# Reading a Nanobody Interface on a Fido Domain, One Variant at a Time

The target is a Fido domain-containing protein from Sordariomycetes, a class of fungi; the sequence shown may be one domain of it. The site combines greasy side chains, acidic helix residues and an exposed arginine. The binder is a nanobody, which meets it through three loops (CDR1, CDR2 and CDR3) and part of its framework.

Target sequence: MNAFSRSMHEFQLLSSISTYSLEHSPLRIMSSAAPCRFLTVAQVKRLHMRHIAKASPTQPAMLESAVNSPVNHEHYGQKDLFVLAGVLAEKIALDHSYQDGNKRTALYAADMFLKMNGHQLQKRTNGESEAEFNEELSDAHVLVATRRWTPEDLGNYYRSIAEALVKNQED

Starting nanobody: EVQLVESGGGLVQPGGSLRLSCAASGGTFRIYATGWFRQAPGKEREFVAAIDTIRGITAYADSVKGRFTISADNSKNTAYLQMNSLKPEDTAVYYCAKEGVSGSVDWGQGTLVTVSS

In silico complex, binder last:
């Protein structure tokens, strides 16, 4: 293996490392006085039917488990809304609750969860086309589904596009 | 497909500084690591620095640690390499690189940095 191939391995190892832990996160937990609001299974089903396909889940118990996962994480101490959104999206995307559209369902669910808790996704930030933005979102969920990203990494991504999407005049 | 354009290269005296920029257009910039590589005349291309802003990770080759700083501005789809305390052995063509979801790597055309008296 030549020196270029060795250098490329070093670069690619960076992009494949998933070592972040909550104990090493100085993330300011957005400790909200208001309780976190969670999606129901019925709301996720409506999102899927409205935006993806008029189909029922092929594995409804998996969908229920996915919807409950951020509730359980919050119960055991996770207070970061973006991390909870990442947990929700990871579980929907990985659990294959539907025959098709699990990644898109995960996106719409995370977006609605964040909106219910005061944040917004799905706005273009750099003048990119809607198709380019949607490709970026799809790639982010592929990274989680292939375990190149943790749910925390997905949460950090959501944070980066939510801050950019709502920023109008902030310094 | 991401297009990458490097800029900021030039001639500088030893001990001087330069800031390289890598502007990206098209594709997905912010969710993948961005790296800098360099190739000196007669040598193989070597890793210099990389950044992953979503994961908060930076990496540097030993030869540049403490002298070079990588950063990125995702709102401008641009990565930067601040090069301080430049030495003649830093003379090279500097390339920006970006990995895609399939594992392929997109490269810029390069920008020449010459460190000489």
């Amino acid at each position: 293996m030549n020196a270029f191939s060795r250098s490329m391995h070093e670069f690619q190892l960076l992009s494949s490392i998933s070592t972040y832990s909550l104990e090493h996160s100085p993330l300011r937990i957005m400790s909200s006085a208001a309780p976190c609001r969670f999606l129901t299974v019925a709301q996720v089903k409506r999102l899927h039917m409205r935006h993806i396909a008029k189909a029922s889940p092929t594995q409804p118990a998996m969908l229920e488990s996915a919807v409950n996962s951020p509730v359980n994480h919050e119960h055991y101490g996770q207070k970061d809304l973006f991390v909870l959104a990442g947990v929700l999206a990871e579980k929907i995307a990985l659990d294959h609750s539907y025959q098709d559209g699990n990644k898109r369902t995960a996106l719409y669910a995370a977006d609605m969860f964040l909106k219910m808790n005061g944040h917004q996704l799905q706005k273009r930030t750099n003048g990119e086309s809607e198709a380019e933005f949607n490709e970026e979102l799809s790639d982010a969920h592929v990274l989680v589904a292939t375990r190149r990203w943790t749910p925390e990494d997905l949460g950090n991504y959501y944070r980066s596009i939510a801050e950019a999407l709502v920023k109008n005049q902030e310094d | 497909e991401v297009q990458l354009v490097e800029s900021g290269g030039g001639l500088v005296q030893p001990g001087g500084s330069l800031r390289l920029s890598c502007a990206a257009s098209g594709g997905t910039f912010r969710i993948y690591a961005t790296g800098w590589f360099r190739q000196a005349p007669g040598k193989e291309r070597e890793f210099v620095a990389a950044i992953d802003t979503i994961r908060g990770i930076t990496a540097y080759a030993d030869s540049v640690k403490g002298r070079f700083t990588i950063s990125a501005d995702n709102s401008k789809n641009t990565a930067y390499l601040q090069m301080n305390s430049l030495k003649p052995e830093d003379t090279a063509v500097y390339y920006c690189a970006k990995e895609g979801v399939s594992g392929s790597v997109d490269w810029g055309q390069g920008t020449l940095v010459t460190v000489s008296s």

On the target, Phe4, Met8 and Phe11 offer greasy surface along one helix. Glu136, Asp139 and Leu143 line another, Tyr157 sits on a third, and Arg148 and Trp149 lie in a loop. In the starting model, the binder's Arg30 pairs with the target's Glu128 and Glu136, while its Ile31 and Ile54 rest against Trp149 and Tyr157.

Structures and verdicts alike are computed, read from modelled complexes and how favorable their interfaces look; nothing here is measured. Each variant is compared with the incumbent, the best design so far.

## 1. Positions 56, 99 and 101

The starting design is the incumbent. In CDR2, Gly56 has no steady contact. In CDR3, Glu99 hydrogen-bonds to the target's Ser15, and Val101 packs against Asp139 while its backbone bonds to Arg148. Does the target stay bound more firmly with serine in place of Gly56, aspartate in place of Glu99 and leucine in place of Val101?

Yes, more firmly, by prediction, and all three swaps carry forward. Asp99 keeps Ser15 and adds a salt bridge to the target's Arg148. Leu101 keeps its earlier contacts and reaches Val142 and Leu143, probably because leucine is the larger greasy side chain. Ser56 still touches nothing steadily.

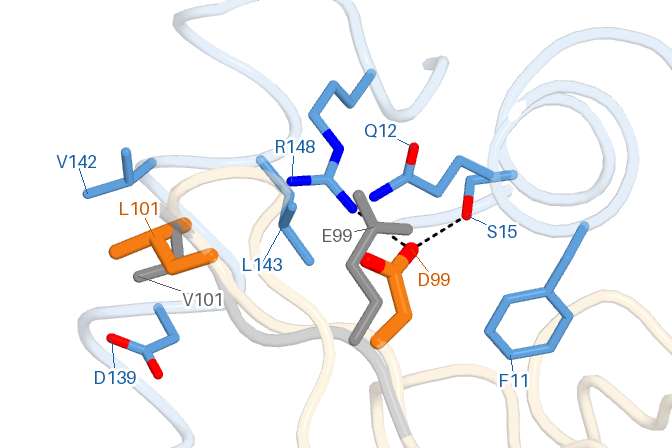
Leucine in place of Val101 and aspartate in place of Glu99, with the old side chains gray, the new ones orange and target residues including Phe11, Asp139, Leu143 and Arg148 blue. The close-ups each come from a single predicted structure, whose polar contacts are dashed; the discussion ignores those that don't recur across predictions.

## 2. Positions 33 and 100

Ala33 in CDR1 packs on the target's Phe11, and Gly100 in CDR3 makes a backbone hydrogen bond to Arg148. Is binding lost with proline in place of Ala33 and asparagine in place of Gly100?

No, the model predicts a gain, and both swaps join the incumbent. Asn100 keeps the backbone bond, while Pro33 only grazes Phe4 and Met8. Elsewhere, the binder's Ile54 gains a backbone hydrogen bond to the target's Asn156, but Arg55 loses bonds to the Ser15 and Ser16 backbones. These contacts don't clearly explain the gain.

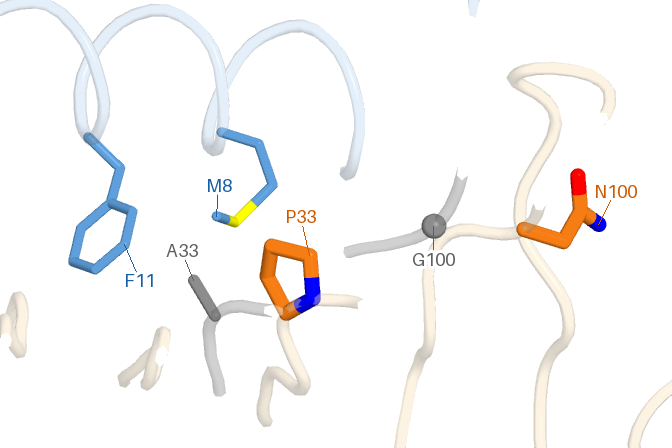
Proline in place of Ala33 and asparagine in place of Gly100, near the target's Met8 and Phe11.

## 3. Positions 34, 53 and 104

Thr34 in CDR1 brushes the target's Phe4, Thr53 in CDR2 has no steady contact, and Ser104 in CDR3 brushes Asn2. Do alanine in place of Thr34, glutamine in place of Thr53 and aspartate in place of Ser104 reduce the binder's hold?

No, the hold is predicted to become firmer, and the three swaps are kept. None of the new side chains touches the target steadily. The binder's Thr28 gains a hydrogen bond to Glu136, but contacts at the swapped positions leave the improvement unexplained.

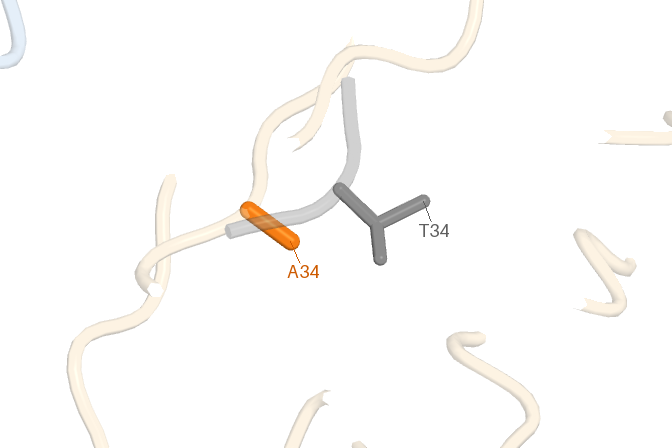
Alanine in place of Thr34, with no target residue close enough to be drawn.

## 4. Positions 33, 50 and 103

In the incumbent, Pro33 and CDR2's Ala50 pack on the target's Phe11, and CDR3's Gly103 grazes Arg148. Is the binder worse with threonine in place of Pro33, aspartate in place of Ala50 and serine in place of Gly103?

Yes, it is predicted to bind far worse, so the incumbent stands. The modelled pose is different: Thr33 meets Asp139 and Leu143, Asp50 pairs with Arg148, and Ser103 bonds to the target's Asp100. Swapping greasy contact with Phe11 for polar side chains may be costly, though the three swaps can't be separated.

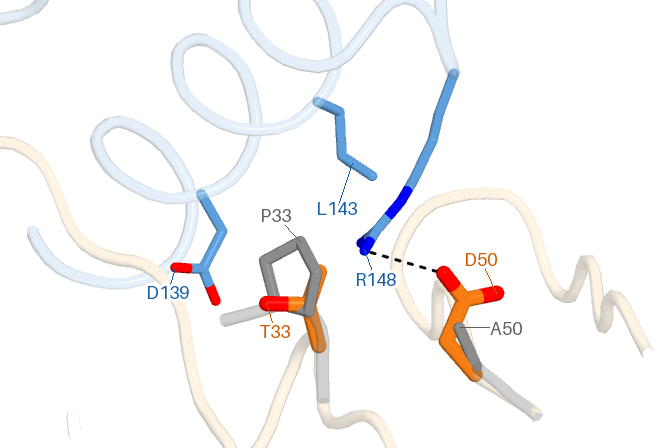
Threonine in place of Pro33 and aspartate in place of Ala50, the old binder laid onto the new pose, near the target's Asp139, Leu143 and Arg148.

## 5. Positions 58 and 103

Thr58 in CDR2 grazes the target's Leu22, and Gly103 grazes Arg148. Would ordering serine at both positions give a better binder than the incumbent?

No, an equivalent one is expected, and the incumbent stays. Ser58 loses its slight contact, while Ser103 hydrogen-bonds to Arg148 and, through its backbone, to Asn2. The pose shifts a little; the new polar contacts may simply offset what the shift gives up.

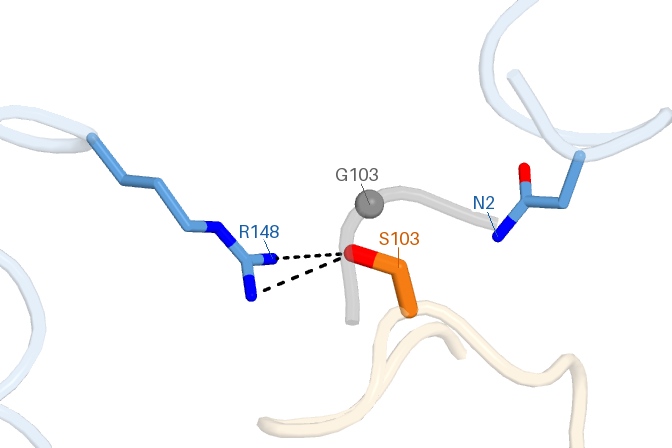
Serine in place of Gly103, near the target's Asn2 and Arg148.

## 6. Positions 55, 56 and 103

Arg55 in CDR2 forms a salt bridge with the target's Asp153 and bonds to the Arg148 backbone. Ser56 brushes Glu23 and His24, and Gly103 brushes Arg148. Does it cost any binding to put tyrosine in place of Arg55, aspartate in place of Ser56 and phenylalanine in place of Gly103?

Yes, a large loss is predicted, and the incumbent remains. The model is too uncertain for new contacts to be read. Tyrosine has no positive charge to pair with Asp153, which may contribute, but the blame can't be divided among the swaps.

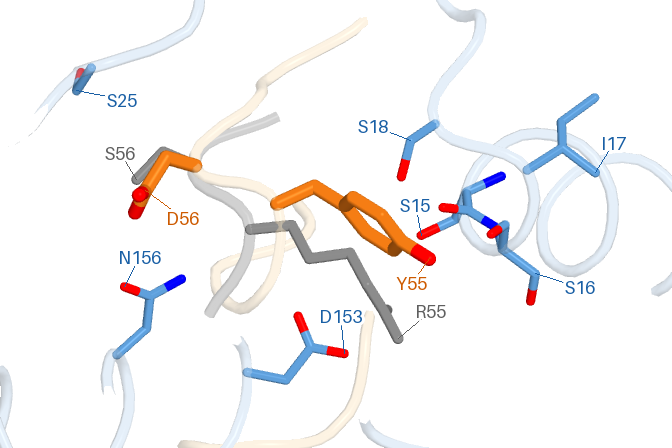
Tyrosine in place of Arg55 and aspartate in place of Ser56, laid onto the earlier design's pose, near target residues including Ser15, Asp153 and Asn156.

## 7. Positions 57 and 103

CDR2's Ile57 packs on the target's Tyr20 and Leu22; Gly103 still grazes Arg148. Do aspartate in place of Ile57 and proline in place of Gly103 leave the target bound more firmly?

No, less firmly, the model suggests, so neither swap is kept. Asp57 now lies against Leu14, Pro103 has no steady contact, and the pose shifts. A short, negatively charged side chain is probably a poor substitute for isoleucine on greasy surface, though proline may share the blame.

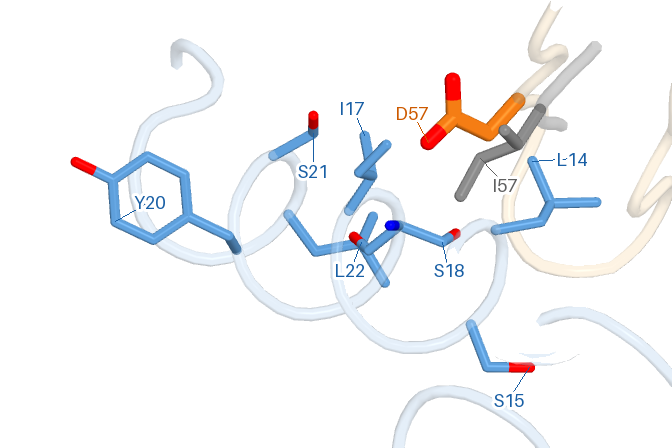
Aspartate in place of Ile57, near target residues including Leu14, Tyr20 and Leu22.

## 8. Positions 34, 101 and 102

Ala34 touches nothing steadily, Leu101 packs on the target's Asp139, Val142 and Leu143, and Ser102 grazes Arg148. Is binding lost with threonine in place of Ala34, phenylalanine in place of Leu101 and asparagine in place of Ser102?

Yes, binding is predicted to decline, and the incumbent stands. Phe101 keeps its backbone bond to Arg148 but loses Leu143; Thr34 and Asn102 make only glancing contacts. The bulkier aromatic ring may fit this patch less well than leucine, but the trio was tested together.

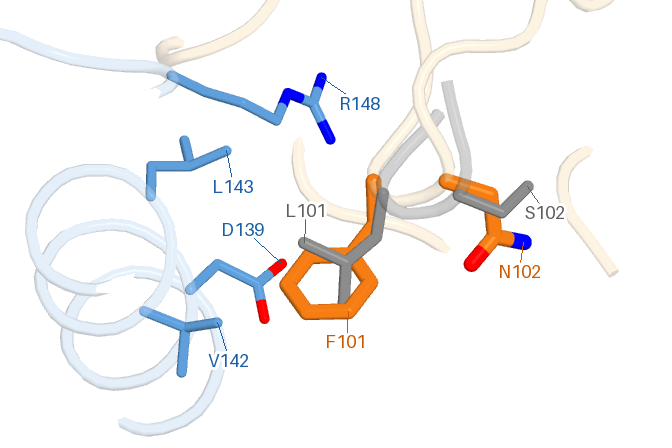
Phenylalanine in place of Leu101 and asparagine in place of Ser102, near the target's Asp139, Val142, Leu143 and Arg148.

## 9. Positions 50, 51 and 57

All three sit in CDR2: Ala50 packs on the target's Phe11, Ile51 grazes it, and Ile57 packs on Tyr20 and Leu22. Do valine in place of Ala50, valine in place of Ile51 and arginine in place of Ile57 reduce the hold?

No, the predicted hold is about unchanged, and the incumbent is retained. Val50 moves to Leu14, Val51 touches nothing steadily, and Arg57 only grazes Leu22. The valines stay greasy, which may help this variant absorb the shift in pose.

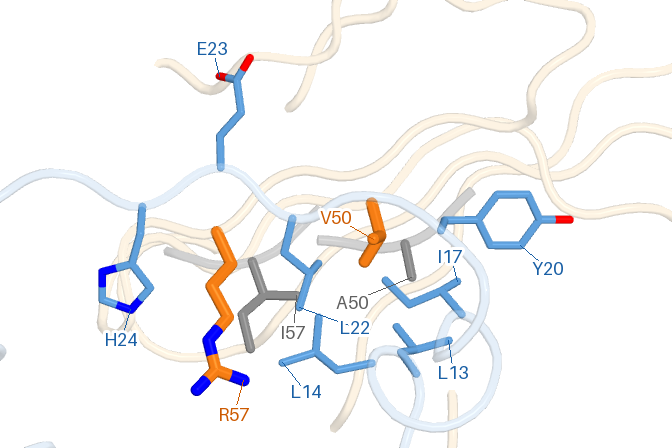
Arginine in place of Ile57 and valine in place of Ala50, near target residues including Leu14, Tyr20 and Leu22.

## 10. Positions 52, 58 and 105

CDR2's Asp52 has no steady contact, Thr58 grazes the target's Leu22, and CDR3's Val105 packs on Met8. Is the binder worse with glutamate in place of Asp52, valine in place of Thr58 and alanine in place of Val105?

No, it is predicted to bind about as well, and the incumbent stays. Glu52 hydrogen-bonds to the target's Gln12, Val58 grazes Phe11, and Ala105 rests on Phe4. The longer glutamate's new bond may offset the smaller side chain at 105.

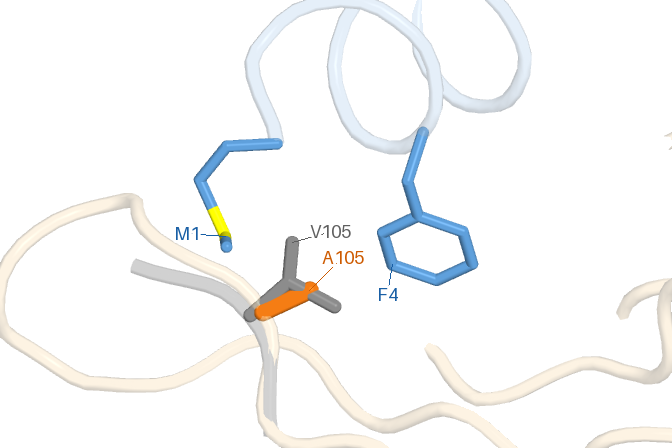
Alanine in place of Val105, the old binder laid onto the new pose, near the target's Met1 and Phe4.

## 11. Positions 51 and 104

Ile51 grazes the target's Phe11, and Asp104 has no steady contact. Would ordering leucine in place of Ile51 and tryptophan in place of Asp104 give a better binder?

No, a far worse one is expected, and the incumbent holds its place. Neither new side chain finds a steady contact. The pose shifts, and Arg55 loses its salt bridge with Asp153, while Thr28 and Ile54 lose hydrogen bonds. Tryptophan's bulk may force that shift, though leucine isn't cleared.

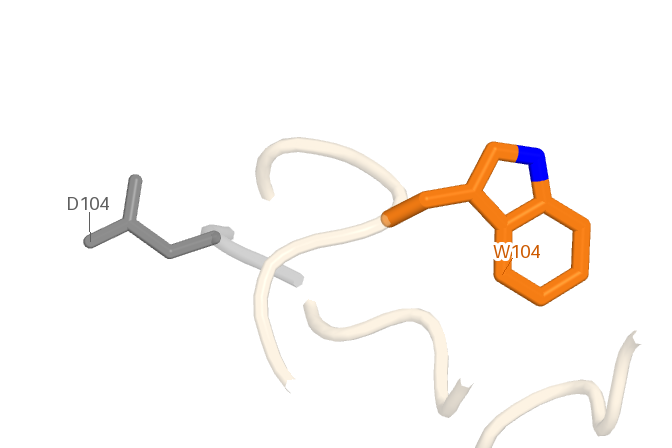
Tryptophan in place of Asp104, the old binder laid onto the new pose, with no target residue close enough to be drawn.

## 12. Positions 99 and 103

Asp99 hydrogen-bonds to the target's Gln12 and pairs with Arg148, which Gly103 grazes. Do lysine in place of Asp99 and tyrosine in place of Gly103 cost any binding?

No cost is predicted; binding holds about level, and the incumbent stays. Lys99 gives up both polar contacts and packs on Phe11, while Tyr103 packs on Leu143 and Arg148. Tyrosine's large aromatic surface may compensate for the lost salt bridge.

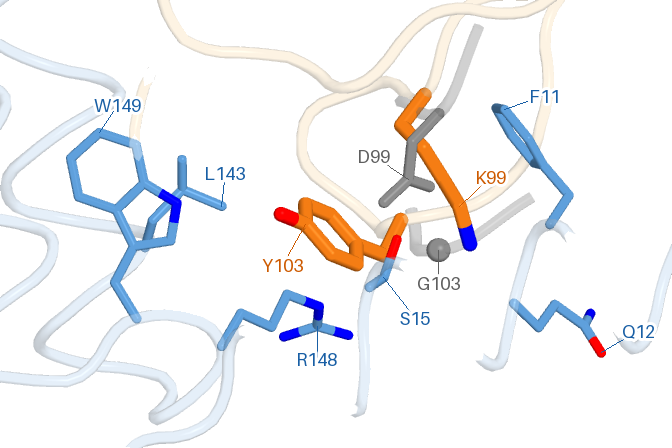
Lysine in place of Asp99 and tyrosine in place of Gly103, near target residues including Phe11, Gln12, Leu143 and Arg148.

## 13. Positions 31 and 97

CDR1's Ile31 packs on the target's Glu136, Trp149 and Tyr157, and CDR3's Ala97 grazes Met8. Is the target bound more firmly with lysine in place of Ile31 and aspartate in place of Ala97?

No, far less firmly, according to the prediction, and the incumbent stands. No reliable pose emerges, so the new contacts stay unknown. Both swaps put charge beside greasy surface, a likely penalty, but their shares can't be told apart.

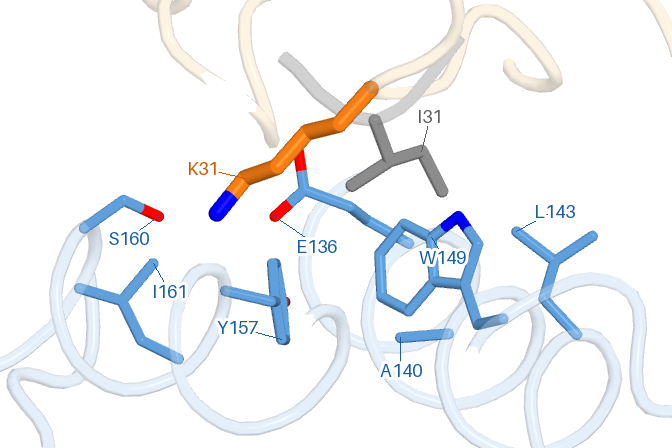
Lysine in place of Ile31, laid onto the earlier design's pose, near target residues including Glu136, Trp149 and Tyr157.

## 14. Positions 28, 32 and 54

In CDR1, Thr28 hydrogen-bonds to the target's Glu136 and Tyr32 to Asp139. In CDR2, Ile54 packs on Trp149, Asp153, Asn156 and Tyr157, with a backbone bond to Asn156. Is binding lost with serine in place of Thr28, asparagine in place of Tyr32 and proline in place of Ile54?

Yes, a large decline is predicted, and the incumbent is unchanged. Ser28 keeps its contacts, but Asn32 has none that are steady, and Pro54 retains only Trp149. The smaller side chains at 32 and 54 probably leave surface uncovered, in proportions this variant can't settle.

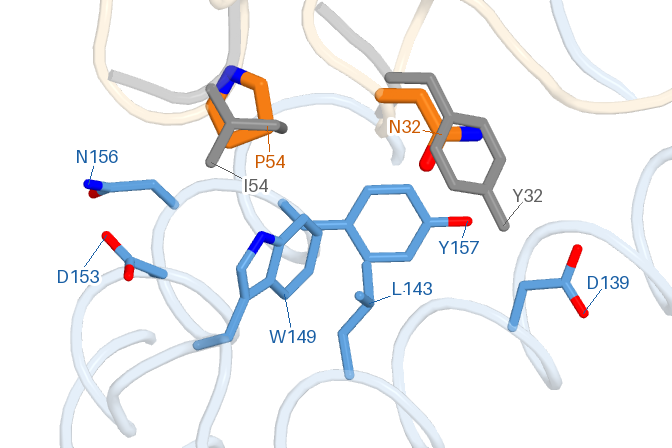
Proline in place of Ile54 and asparagine in place of Tyr32, near target residues including Asp139, Trp149, Asn156 and Tyr157.

## 15. Positions 28, 30 and 52

Thr28 hydrogen-bonds to the target's Glu136. Arg30 forms a salt bridge with that same residue and packs on Tyr157 and Ile161, despite sitting near Arg124. Asp52 has no steady contact. Do alanine in place of Thr28, serine in place of Arg30 and leucine in place of Asp52 reduce the hold?

Yes, the hold is predicted to weaken greatly, so the incumbent stays. Ala28 only packs on Glu136, Ser30 keeps just a hydrogen bond to it, and Leu52 packs on Leu14. Losing arginine's charge and length is a plausible cause, but not an isolated one.

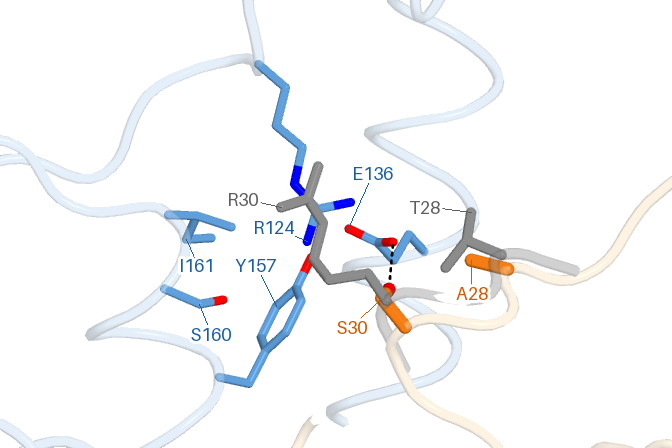
Serine in place of Arg30 and alanine in place of Thr28, near target residues including Arg124, Glu136, Tyr157 and Ile161.

## 16. Positions 28 and 101

Thr28 bonds to the target's Glu136, and Leu101 packs on Asp139, Val142 and Leu143. Is the binder worse with glutamate in place of Thr28 and glutamine in place of Leu101?

Yes, it is predicted to bind far worse, and the incumbent remains. Glu28 lies close to Glu135, Glu136 and Asp139, where like charges should repel. Gln101 bonds to Asp139 but loses Val142 and Leu143, so either swap could contribute.

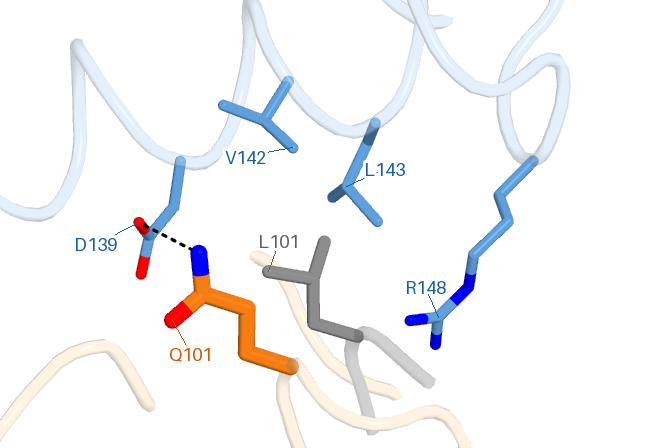
Glutamine in place of Leu101, near the target's Asp139, Val142, Leu143 and Arg148.

## 17. Positions 54 and 104

Ile54 packs on the target's Trp149, Asp153, Asn156 and Tyr157 and makes a backbone bond to Asn156; Asp104 has no steady contact. Would ordering glutamine in place of Ile54 and threonine in place of Asp104 give a better binder?

No, a worse one is expected, and the incumbent stands. Gln54 keeps Trp149 and Tyr157 and bonds to the Tyr157 backbone, but loses its other contacts. Thr104 merely grazes Gln12. A polar side chain probably suits this greasy surface less well, though Thr104 may matter too.

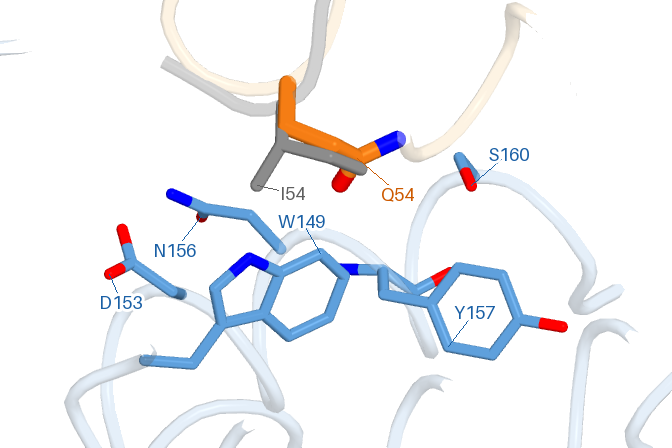
Glutamine in place of Ile54, near target residues including Trp149, Asp153, Asn156 and Tyr157.

## What this target wants from a binder

The best design overall is the incumbent set by the third variant. It carries eight swaps and is predicted to bind far better than the starting nanobody.

Final nanobody: EVQLVESGGGLVQPGGSLRLSCAASGGTFRIYPAGWFRQAPGKEREFVAAIDQIRSITAYADSVKGRFTISADNSKNTAYLQMNSLKPEDTAVYYCAKDNLSGDVDWGQGTLVTVSS

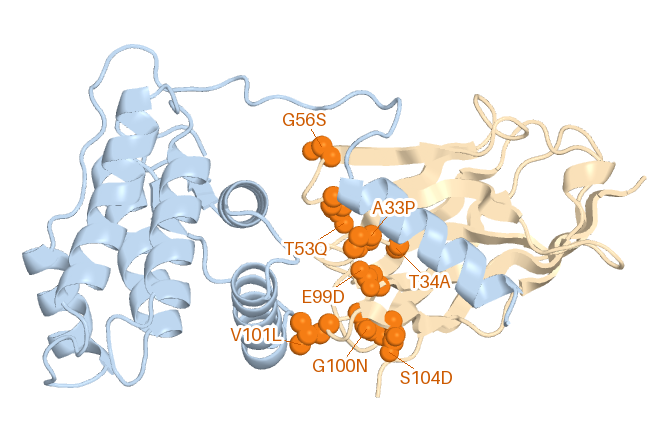
The whole final complex, with the target pale blue, the binder pale orange and the side chains that differ from the start shown as orange spheres.

Because every variant combines swaps, these lessons are what the predictions favor, not isolated effects.

They favor greasy side chains at 31 and 54, where isoleucine covers the target's Trp149 and Tyr157, and leucine at 101, against Val142 and Leu143. Lysine at 31, proline or glutamine at 54, and phenylalanine or glutamine at 101 all appear in weaker variants.

Facing the acidic Glu136 and Asp139, they favor arginine at 30, a small polar residue at 28 and tyrosine at 32. Negative charge at 28 is best avoided. Arginine at 55 suits Asp153. Aspartate at 99 suits Arg148, yet lysine there is tolerated alongside Tyr103.

Some positions look forgiving. Position 103 accepts serine or tyrosine in variants that hold level, while phenylalanine and proline appear in weaker ones. Position 57 tolerates arginine, but aspartate there accompanies a loss. Position 50 accepts valine, whereas aspartate comes with a large loss. At 104, aspartate touches nothing steadily, yet tryptophan and threonine both arrive with losses, so leaving it alone is the safer choice.